# Refining a minibinder against transcription termination factor Rho

The target is Rho from Eubacteriales, possibly a single domain of it: MEFKYQLIRMNVVKVTNDDDVRDKLIGQGFELIEKKKVVPVEDVNQLTVEKLKELAKEKGLEGYSKLSKDELIKLLEEN

The starting binder has 71 residues: SPPYLWSMEDMMEVMNVMVRLIKKRKTREAKLKLAKTLMPIFAEVATENLPPEEAEKFIKEFLERIKEVLN

The two are predicted to dock like this:
């Protein structure tokens, strides 16, 4: 189900089909998302440790941290 | 979170492998594509397996080595 409006404030996203709810959220400091911006990884100079930690959490990469060093190396070399 | 499972030597070894894999790619586009996959994996492994200050040092060093390989 796709909503007419998507709005964001800080790291909280809200959705609605109602124009009045949209305006209320804008009054609360939310901004309309016309196009969701994905933070690009194409320029390494723009990356920080904090941004990479966020990306790891978003991507659900917990499984890699549970491997031994030798298991991870084996996986990397096979791909 | 489990106790620290990795030595600093282990973490350096993984970093060296990842950098070598990136360097072996034939084009800058292929290097960047692989780096985009490996950077968050390295960050997760470092953060979960090392003290926070050490994890940050390794992640910064990895990013610097990637910059060198891409240039």
């Amino acid at each position: 189900m796709e909503f007419k409006y998507q709005l964001i404030r800080m790291n909280v996203v809200k959705v609605t089909n109602d124009d009045d709810v949209r305006d209320k959220l804008i009054g609360q400091g939310f901004e309309l998302i016309e196009k969701k911006k994905v933070v690009p990884v194409e320029d390494v100079n723009q990356l920080t440790v904090e941004k990479l930690k966020e990306l790891a959490k978003e991507k659900g990469l917990e499984g890699y941290s549970k491997l031994s060093k030798d298991e991870l190396i084996k996986l990397l070399e096979e791909n | 979170s489990p106790p620290y499972l990795w030595s600093m030597e282990d973490m350096m070894e993984v970093m060296n492998v990842m950098v070598r894999l990136i360097k072996k790619r034939k084009t800058r586009e292929a290097k960047l594509k692989l780096a985009k996959t490996l950077m968050p994996i390295f960050a997760e492994v470092a953060t979960e397996n090392l003290p926070p200050e050490e994890a940050e040092k390794f992640i910064k060093e990895f990013l610097e080595r990637i910059k060198e390989v891409l240039n």

The site is a largely helical surface where target L52, L55, L61, Y64, L72, I73 and L76 offer hydrophobic contacts among charged neighbours. Binder helix 1 lies against target K69, I73 and L76, helix 2 crosses target L52, L61 and S65, and helix 3 reaches target V44 and V49.

Every structure and outcome here is computed rather than measured. Each candidate makes substitutions in the incumbent, the best binder so far.

## Candidate 1

The D10→Q, L32→F, K36→V, I41→T variant is predicted to lose affinity. Binder D10 originally forms a salt bridge with target K69, and binder I41 rests against target L61 and Y64. The variant cannot be placed reliably, but removing that charge and shrinking that hydrophobic side chain may both contribute.

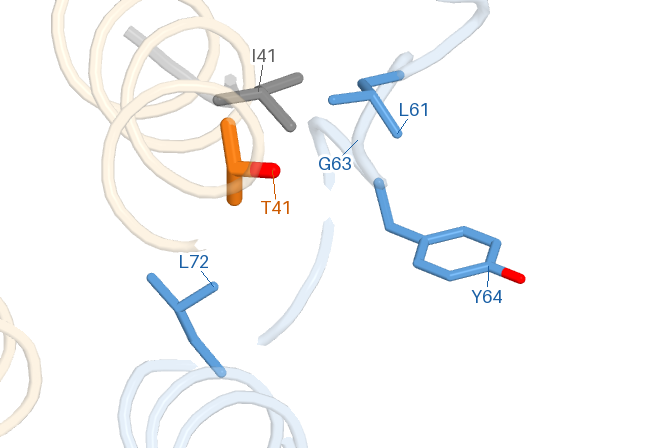
I41→T near target L61, Y64 and L72, with the old side chain gray, the new one orange and target residues blue. Throughout, dashed lines are the polar contacts of just the one model drawn; a bond that most other predictions lack is treated as absent in the text.

## Candidate 2

With D10→R, M18→E, L32→A and E44→D, the binder is expected to grip the target worse. Its position is uncertain. Arginine may repel target K69, while glutamate puts a charge where binder M18 meets the nonpolar target L76.

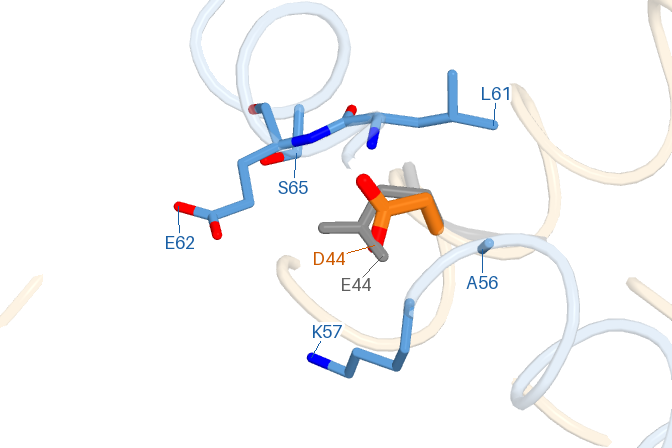
E44→D overlaid on the incumbent's pose, near target A56, E62 and S65.

## Candidate 3

Given L21→F, A43→D, V45→L and K67→M, the binder is predicted to bind less well. Binder A43 sits against target L52, and binder V45 against target Y64 and L72. No dependable arrangement emerges, though burying aspartate beside leucine is a plausible cost. The starting design remains the incumbent.

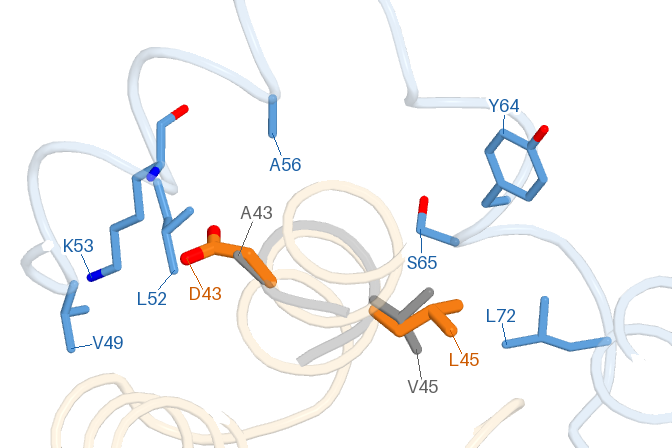
A43→D and V45→L overlaid on the incumbent's pose, near target L52, Y64 and L72.

## Candidate 4

Predicted binding by the E44→T, P52→K, E56→H variant surpasses that of the incumbent. Binder E44 lies against target A56 and E62, which threonine only grazes, so the change may relieve repulsion between acids. Binder H56 settles against target V49, which glutamate scarcely reaches, while binder K52 has no steady partner.

Elsewhere, binder V17 gains contact with target L76 and binder E48 hydrogen-bonds to target S65, although some packing on target L61 and Y64 is lost. All three substitutions are carried forward, their separate contributions unknown.

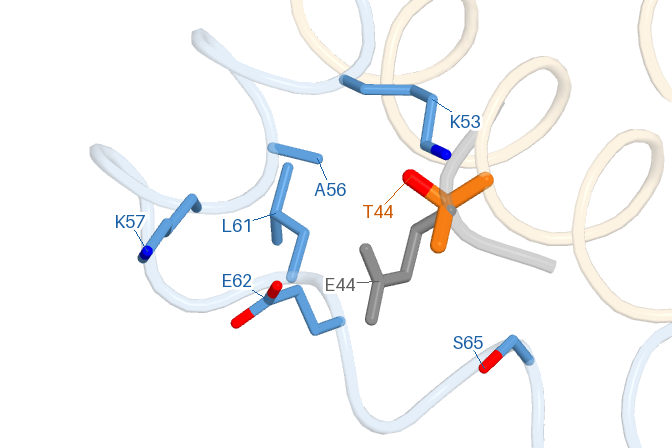
E44→T near target K53, A56, E62 and S65.

## Candidate 5

Together, Y4→H and R20→G push computed binding downward. Binder Y4 touches target K66 and binder R20 pairs with target E77; neither replacement keeps a steady contact. Glycine may also loosen helix 1, where binder V17 loses its hold on target L76.

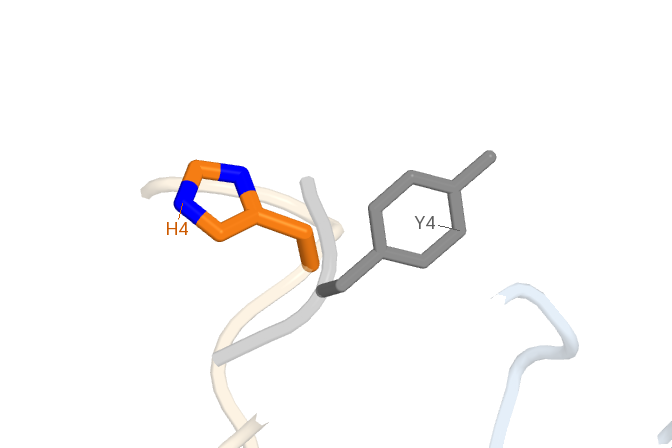
Y4→H with the old binder overlaid on the new pose, and no target residue close enough to draw.

## Candidate 6

The substitutions are T37→N, I41→L and A43→E, and the result is modelled as a much looser binder, with no trustworthy placement. As in candidate 3, an acid replaces the alanine facing target L52. Leucine preserves hydrophobicity at binder position 41, but its different branching may fit target L61 and Y64 poorly.

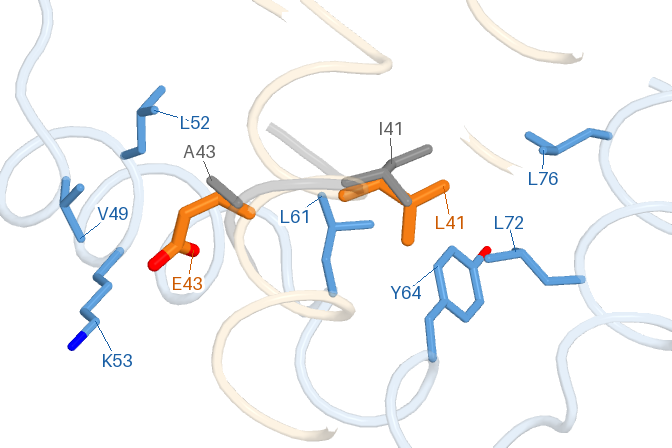
I41→L and A43→E near target L52, L61 and Y64.

## Candidate 7

The D10→S, E13→R, R20→S, R28→Y variant is expected to lose much of its affinity. Binder E13 and R20 form salt bridges with target K69 and E77, respectively. The new contacts are unresolved, but reversing one charge and removing the other probably unfastens helix 1.

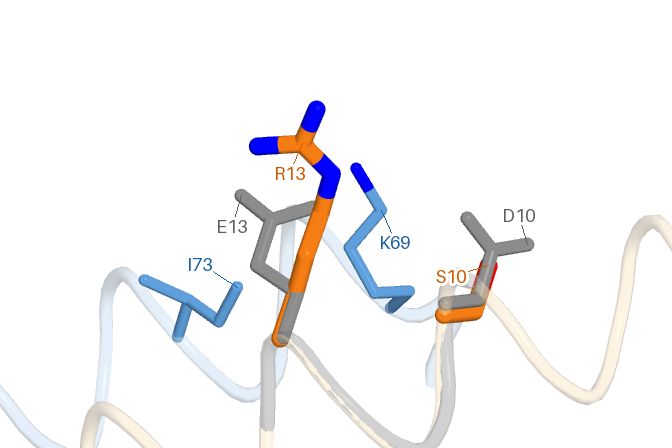
E13→R and D10→S overlaid on the incumbent's pose, near target K69 and I73.

## Candidate 8

With Y4→D, P40→M, I41→V and H56→L, the predicted grip is far weaker. Binder P40 and I41 together cover target L55, A56, L61 and Y64. Both replacements remain nonpolar, so shape may matter, but without a reliable complex the contacts cannot explain the loss.

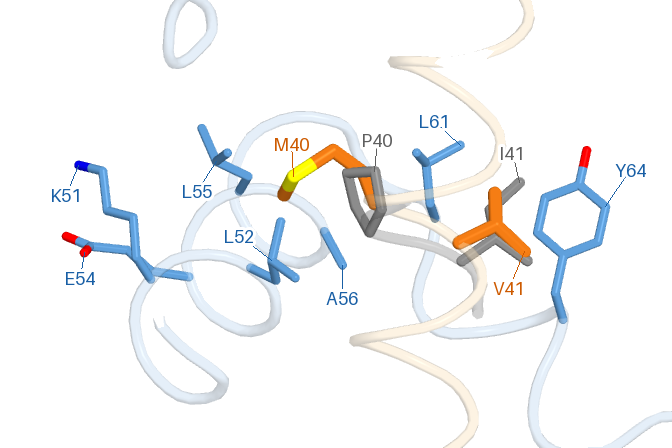
P40→M and I41→V overlaid on the incumbent's pose, near target L55, A56, L61 and Y64.

## Candidate 9

Given L32→K, K36→I and P40→L, the binder is expected to bind about as well as before. Leucine keeps proline's contacts with target L55 and A56 and extends to target L52, K59 and L61. However, the binder shifts, its position 36 leaves target V38, and its E48 loses the hydrogen bond to target S65. Gains and losses may cancel, and the incumbent stays.

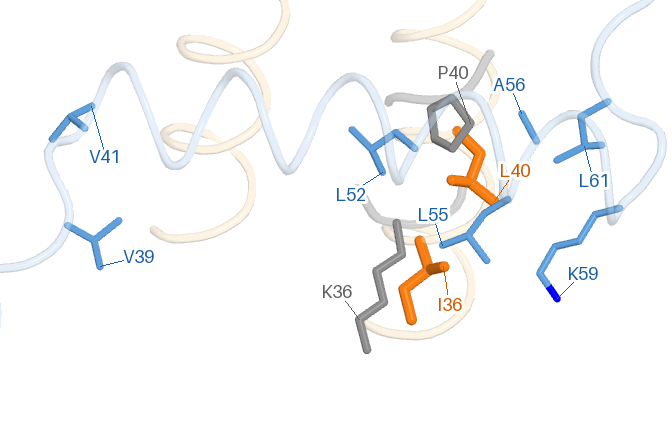
P40→L and K36→I near target V41, L52, L55 and L61.

## Candidate 10

Computed binding by the R28→E, L32→F, E48→M, I59→K variant trails the incumbent's by a wide margin. Its placement is doubtful. Methionine cannot reproduce the hydrogen bond from binder E48 to target S65, and lysine brings charge where binder I59 meets target V49; either could be costly.

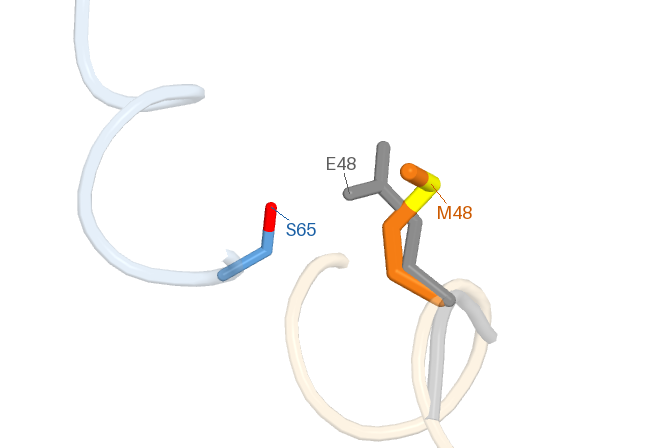
E48→M overlaid on the incumbent's pose, near target S65.

## Candidate 11

In combination, I41→W and H56→Y push predicted binding sharply downward. Binder I41 fits against target L61 and Y64, and binder H56 against target V49. Larger rings may crowd these surfaces, although there is no reliable structure to confirm it.

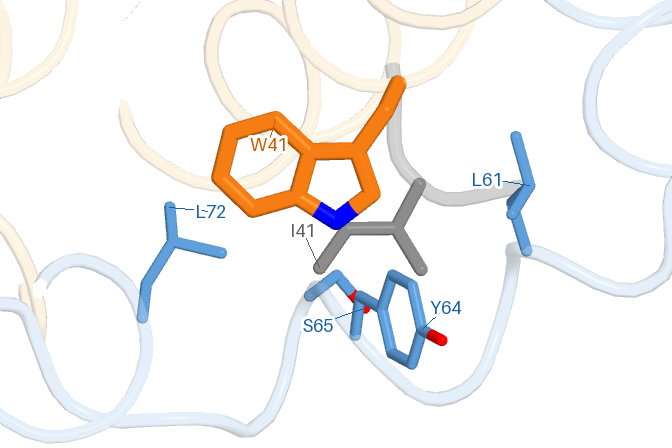
I41→W near target L61, Y64, S65 and L72.

## Candidate 12

Under evaluation are W6→D, V14→M and V45→Q, which yield a far looser predicted binder with no settled orientation. All three original residues touch target L72. Making two of them polar or charged plausibly strips that leucine of its hydrophobic cover.

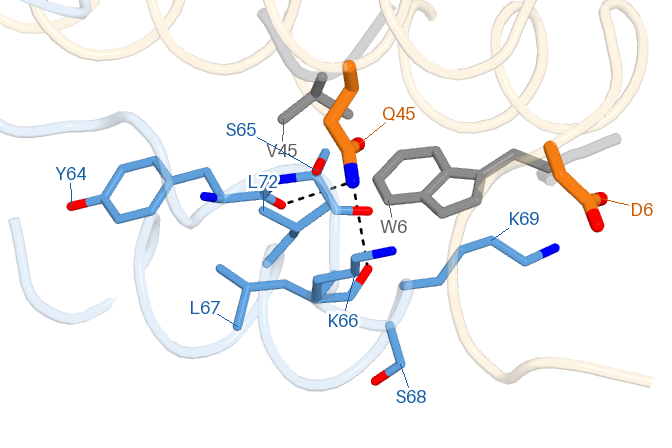
V45→Q and W6→D near target S65, S68, K69 and L72.

## Candidate 13

The E13→Y, L21→I, P40→V variant is predicted to lose affinity heavily. Tyrosine cannot keep the salt bridge to target K69, and the other changes put β-branched residues opposite target L76 and L55. With the new geometry uncertain, the cause remains open.

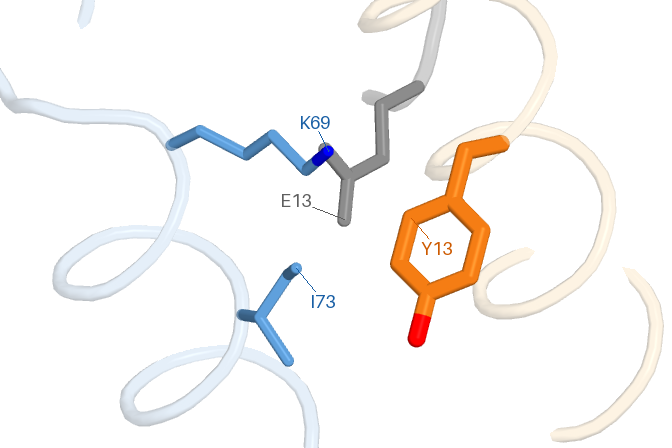
E13→Y near target K69 and I73.

## Candidate 14

With P40→L and E48→D, the binder is modelled to grip the target better. Leucine again reaches beyond proline's footprint to target L52, K59 and L61, and the binder shifts. This time the hydrogen bond to target S65 survives, and binder D48 adds a salt bridge to target K53.

Comparison with candidate 9 suggests that broader packing pays when these polar links accompany it. Both substitutions are kept, although binder K67 loses target V44 and N45, and binder E13 approaches the like-charged target D70.

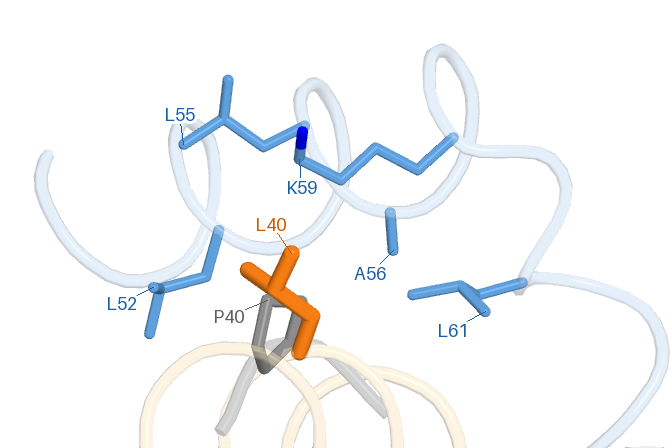
P40→L near target L52, L55, A56, K59 and L61, with the old binder overlaid on the new pose.

## Candidate 15

Given E13→Q, A43→V, T47→D and K52→T, the binder is predicted to bind better. Binder Q13 replaces the salt bridge to target K69 with a hydrogen bond, possibly relieving repulsion from target D70, while binder D10 regains its bridge to that lysine. Binder V43 keeps alanine's contact with target L52 and adds target V49.

Binder D47 forms a salt bridge with target K53, where threonine offers a hydrogen bond, despite the nearby target E50. It also hydrogen-bonds to target Q46 as binder position 52 gives up that role. All four substitutions enter the incumbent.

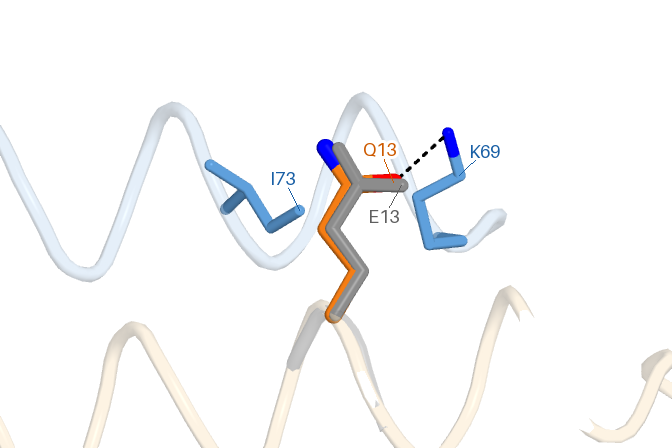
E13→Q near target K69 and I73, with the old binder overlaid on the new pose.

## Candidate 16

Modelled binding by the K60→R, E64→H variant resembles that of the incumbent, which stays. Arginine retains contact with target V44 but loses lysine's salt bridge to target D43, and both positions release target V41. These peripheral contacts may therefore contribute little.

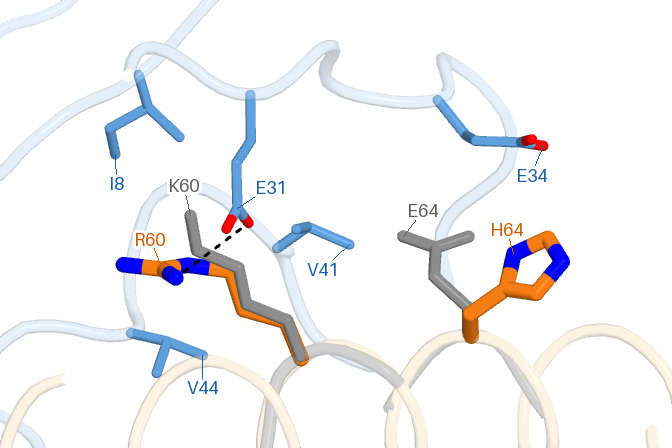
K60→R and E64→H near target V41 and V44, with the old binder overlaid on the new pose.

## Candidate 17

Collectively, S1→D, L32→D and T52→Y drive expected binding steeply downward. Tyrosine rests on target Q46, which threonine only brushes, and neither new aspartate finds a steady partner. The binder shifts, breaking hydrogen bonds from its D47 to target Q46 and from its H56 to the backbone of target V44. Those losses may outweigh the added packing.

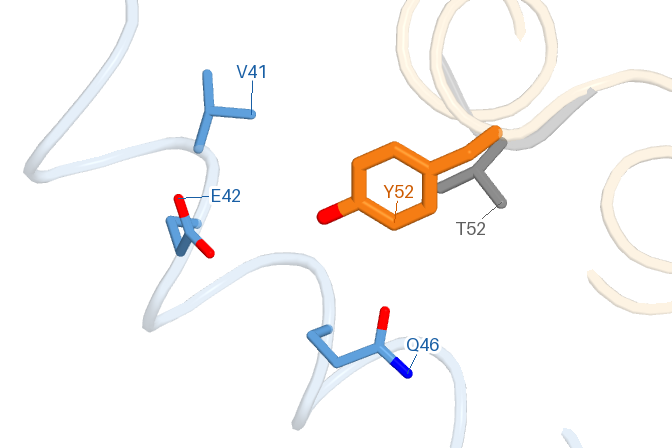
T52→Y near target V41, E42 and Q46, with the old binder overlaid on the new pose.

## Candidate 18

The changes are Q13→E, D47→T and T52→K, and the result is computed to be a much looser binder. Binder E13 recovers its salt bridge to target K69, but in the shifted complex binder T47 and K52 lack steady contacts, and binder V43 leaves target V49. Only A43→V remains from candidate 15, so valine alone does not appear to explain that gain.

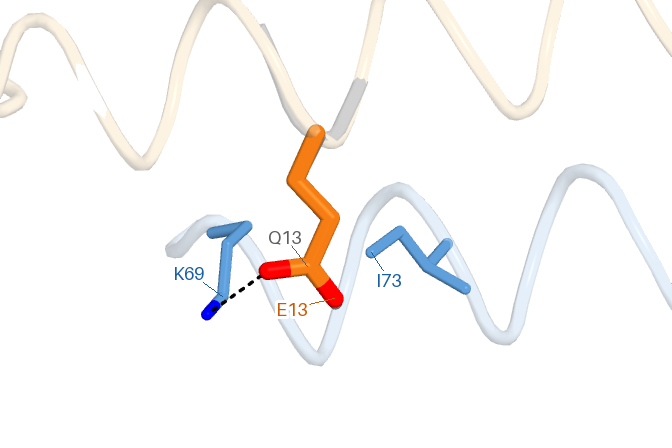
Q13→E near target K69 and I73, with the old binder overlaid on the new pose.

## Candidate 19

The R25→T, L40→Y, I41→W, V43→Y variant is predicted to suffer a large loss of affinity. Binder L40, I41 and V43 cover the target patch that includes V49, L52, L61 and Y64. No convincing complex emerges, perhaps because three aromatic replacements overfill this space.

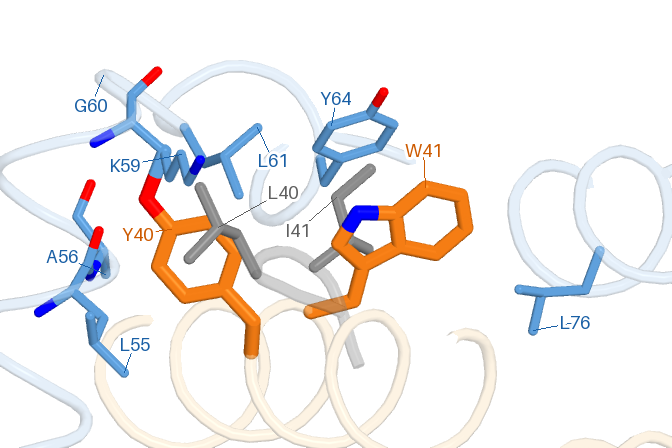
L40→Y and I41→W near target L55, A56, L61 and Y64.

## The resulting design

Candidate 15 is the best design, with predicted binding far better than at the start. It carries E13→Q, P40→L, A43→V, E44→T, T47→D, E48→D, P52→T and E56→H.

Its sequence is: SPPYLWSMEDMMQVMNVMVRLIKKRKTREAKLKLAKTLMLIFVTVADDNLPTEEAHKFIKEFLERIKEVLN

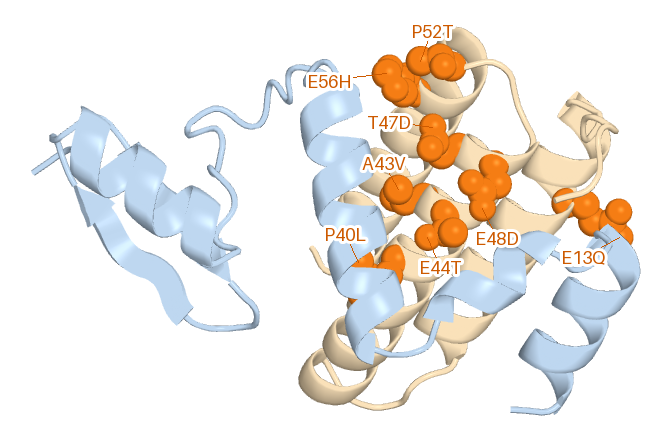
The final complex, with the target pale blue, the binder pale orange and side chains that differ from the start as orange spheres.

## What the target wants

The predictions favor a moderately sized aliphatic centre on binder helix 2: leucine at 40, isoleucine at 41 and valine at 43, covering target V49, L52, L55, L61 and Y64. Beside it, they favor a small neutral residue at binder position 44 and aspartates at 47 and 48, which engage target K53, Q46 and S65.

On binder helix 1, nonpolar V14, V17, M18 and L21 cover target L72, I73 and L76. Binder D10 and neutral Q13 meet target K69, while binder R20 pairs with target E77. On helix 3, binder H56 supplies hydrogen bonds to target Q46 and the backbone of target V44.

The predictions disfavor charge against hydrophobic patches, large aromatics at binder positions 40, 41 and 43, and positive residues facing target K69. Because the substitutions come in groups, each single-position preference remains an inference.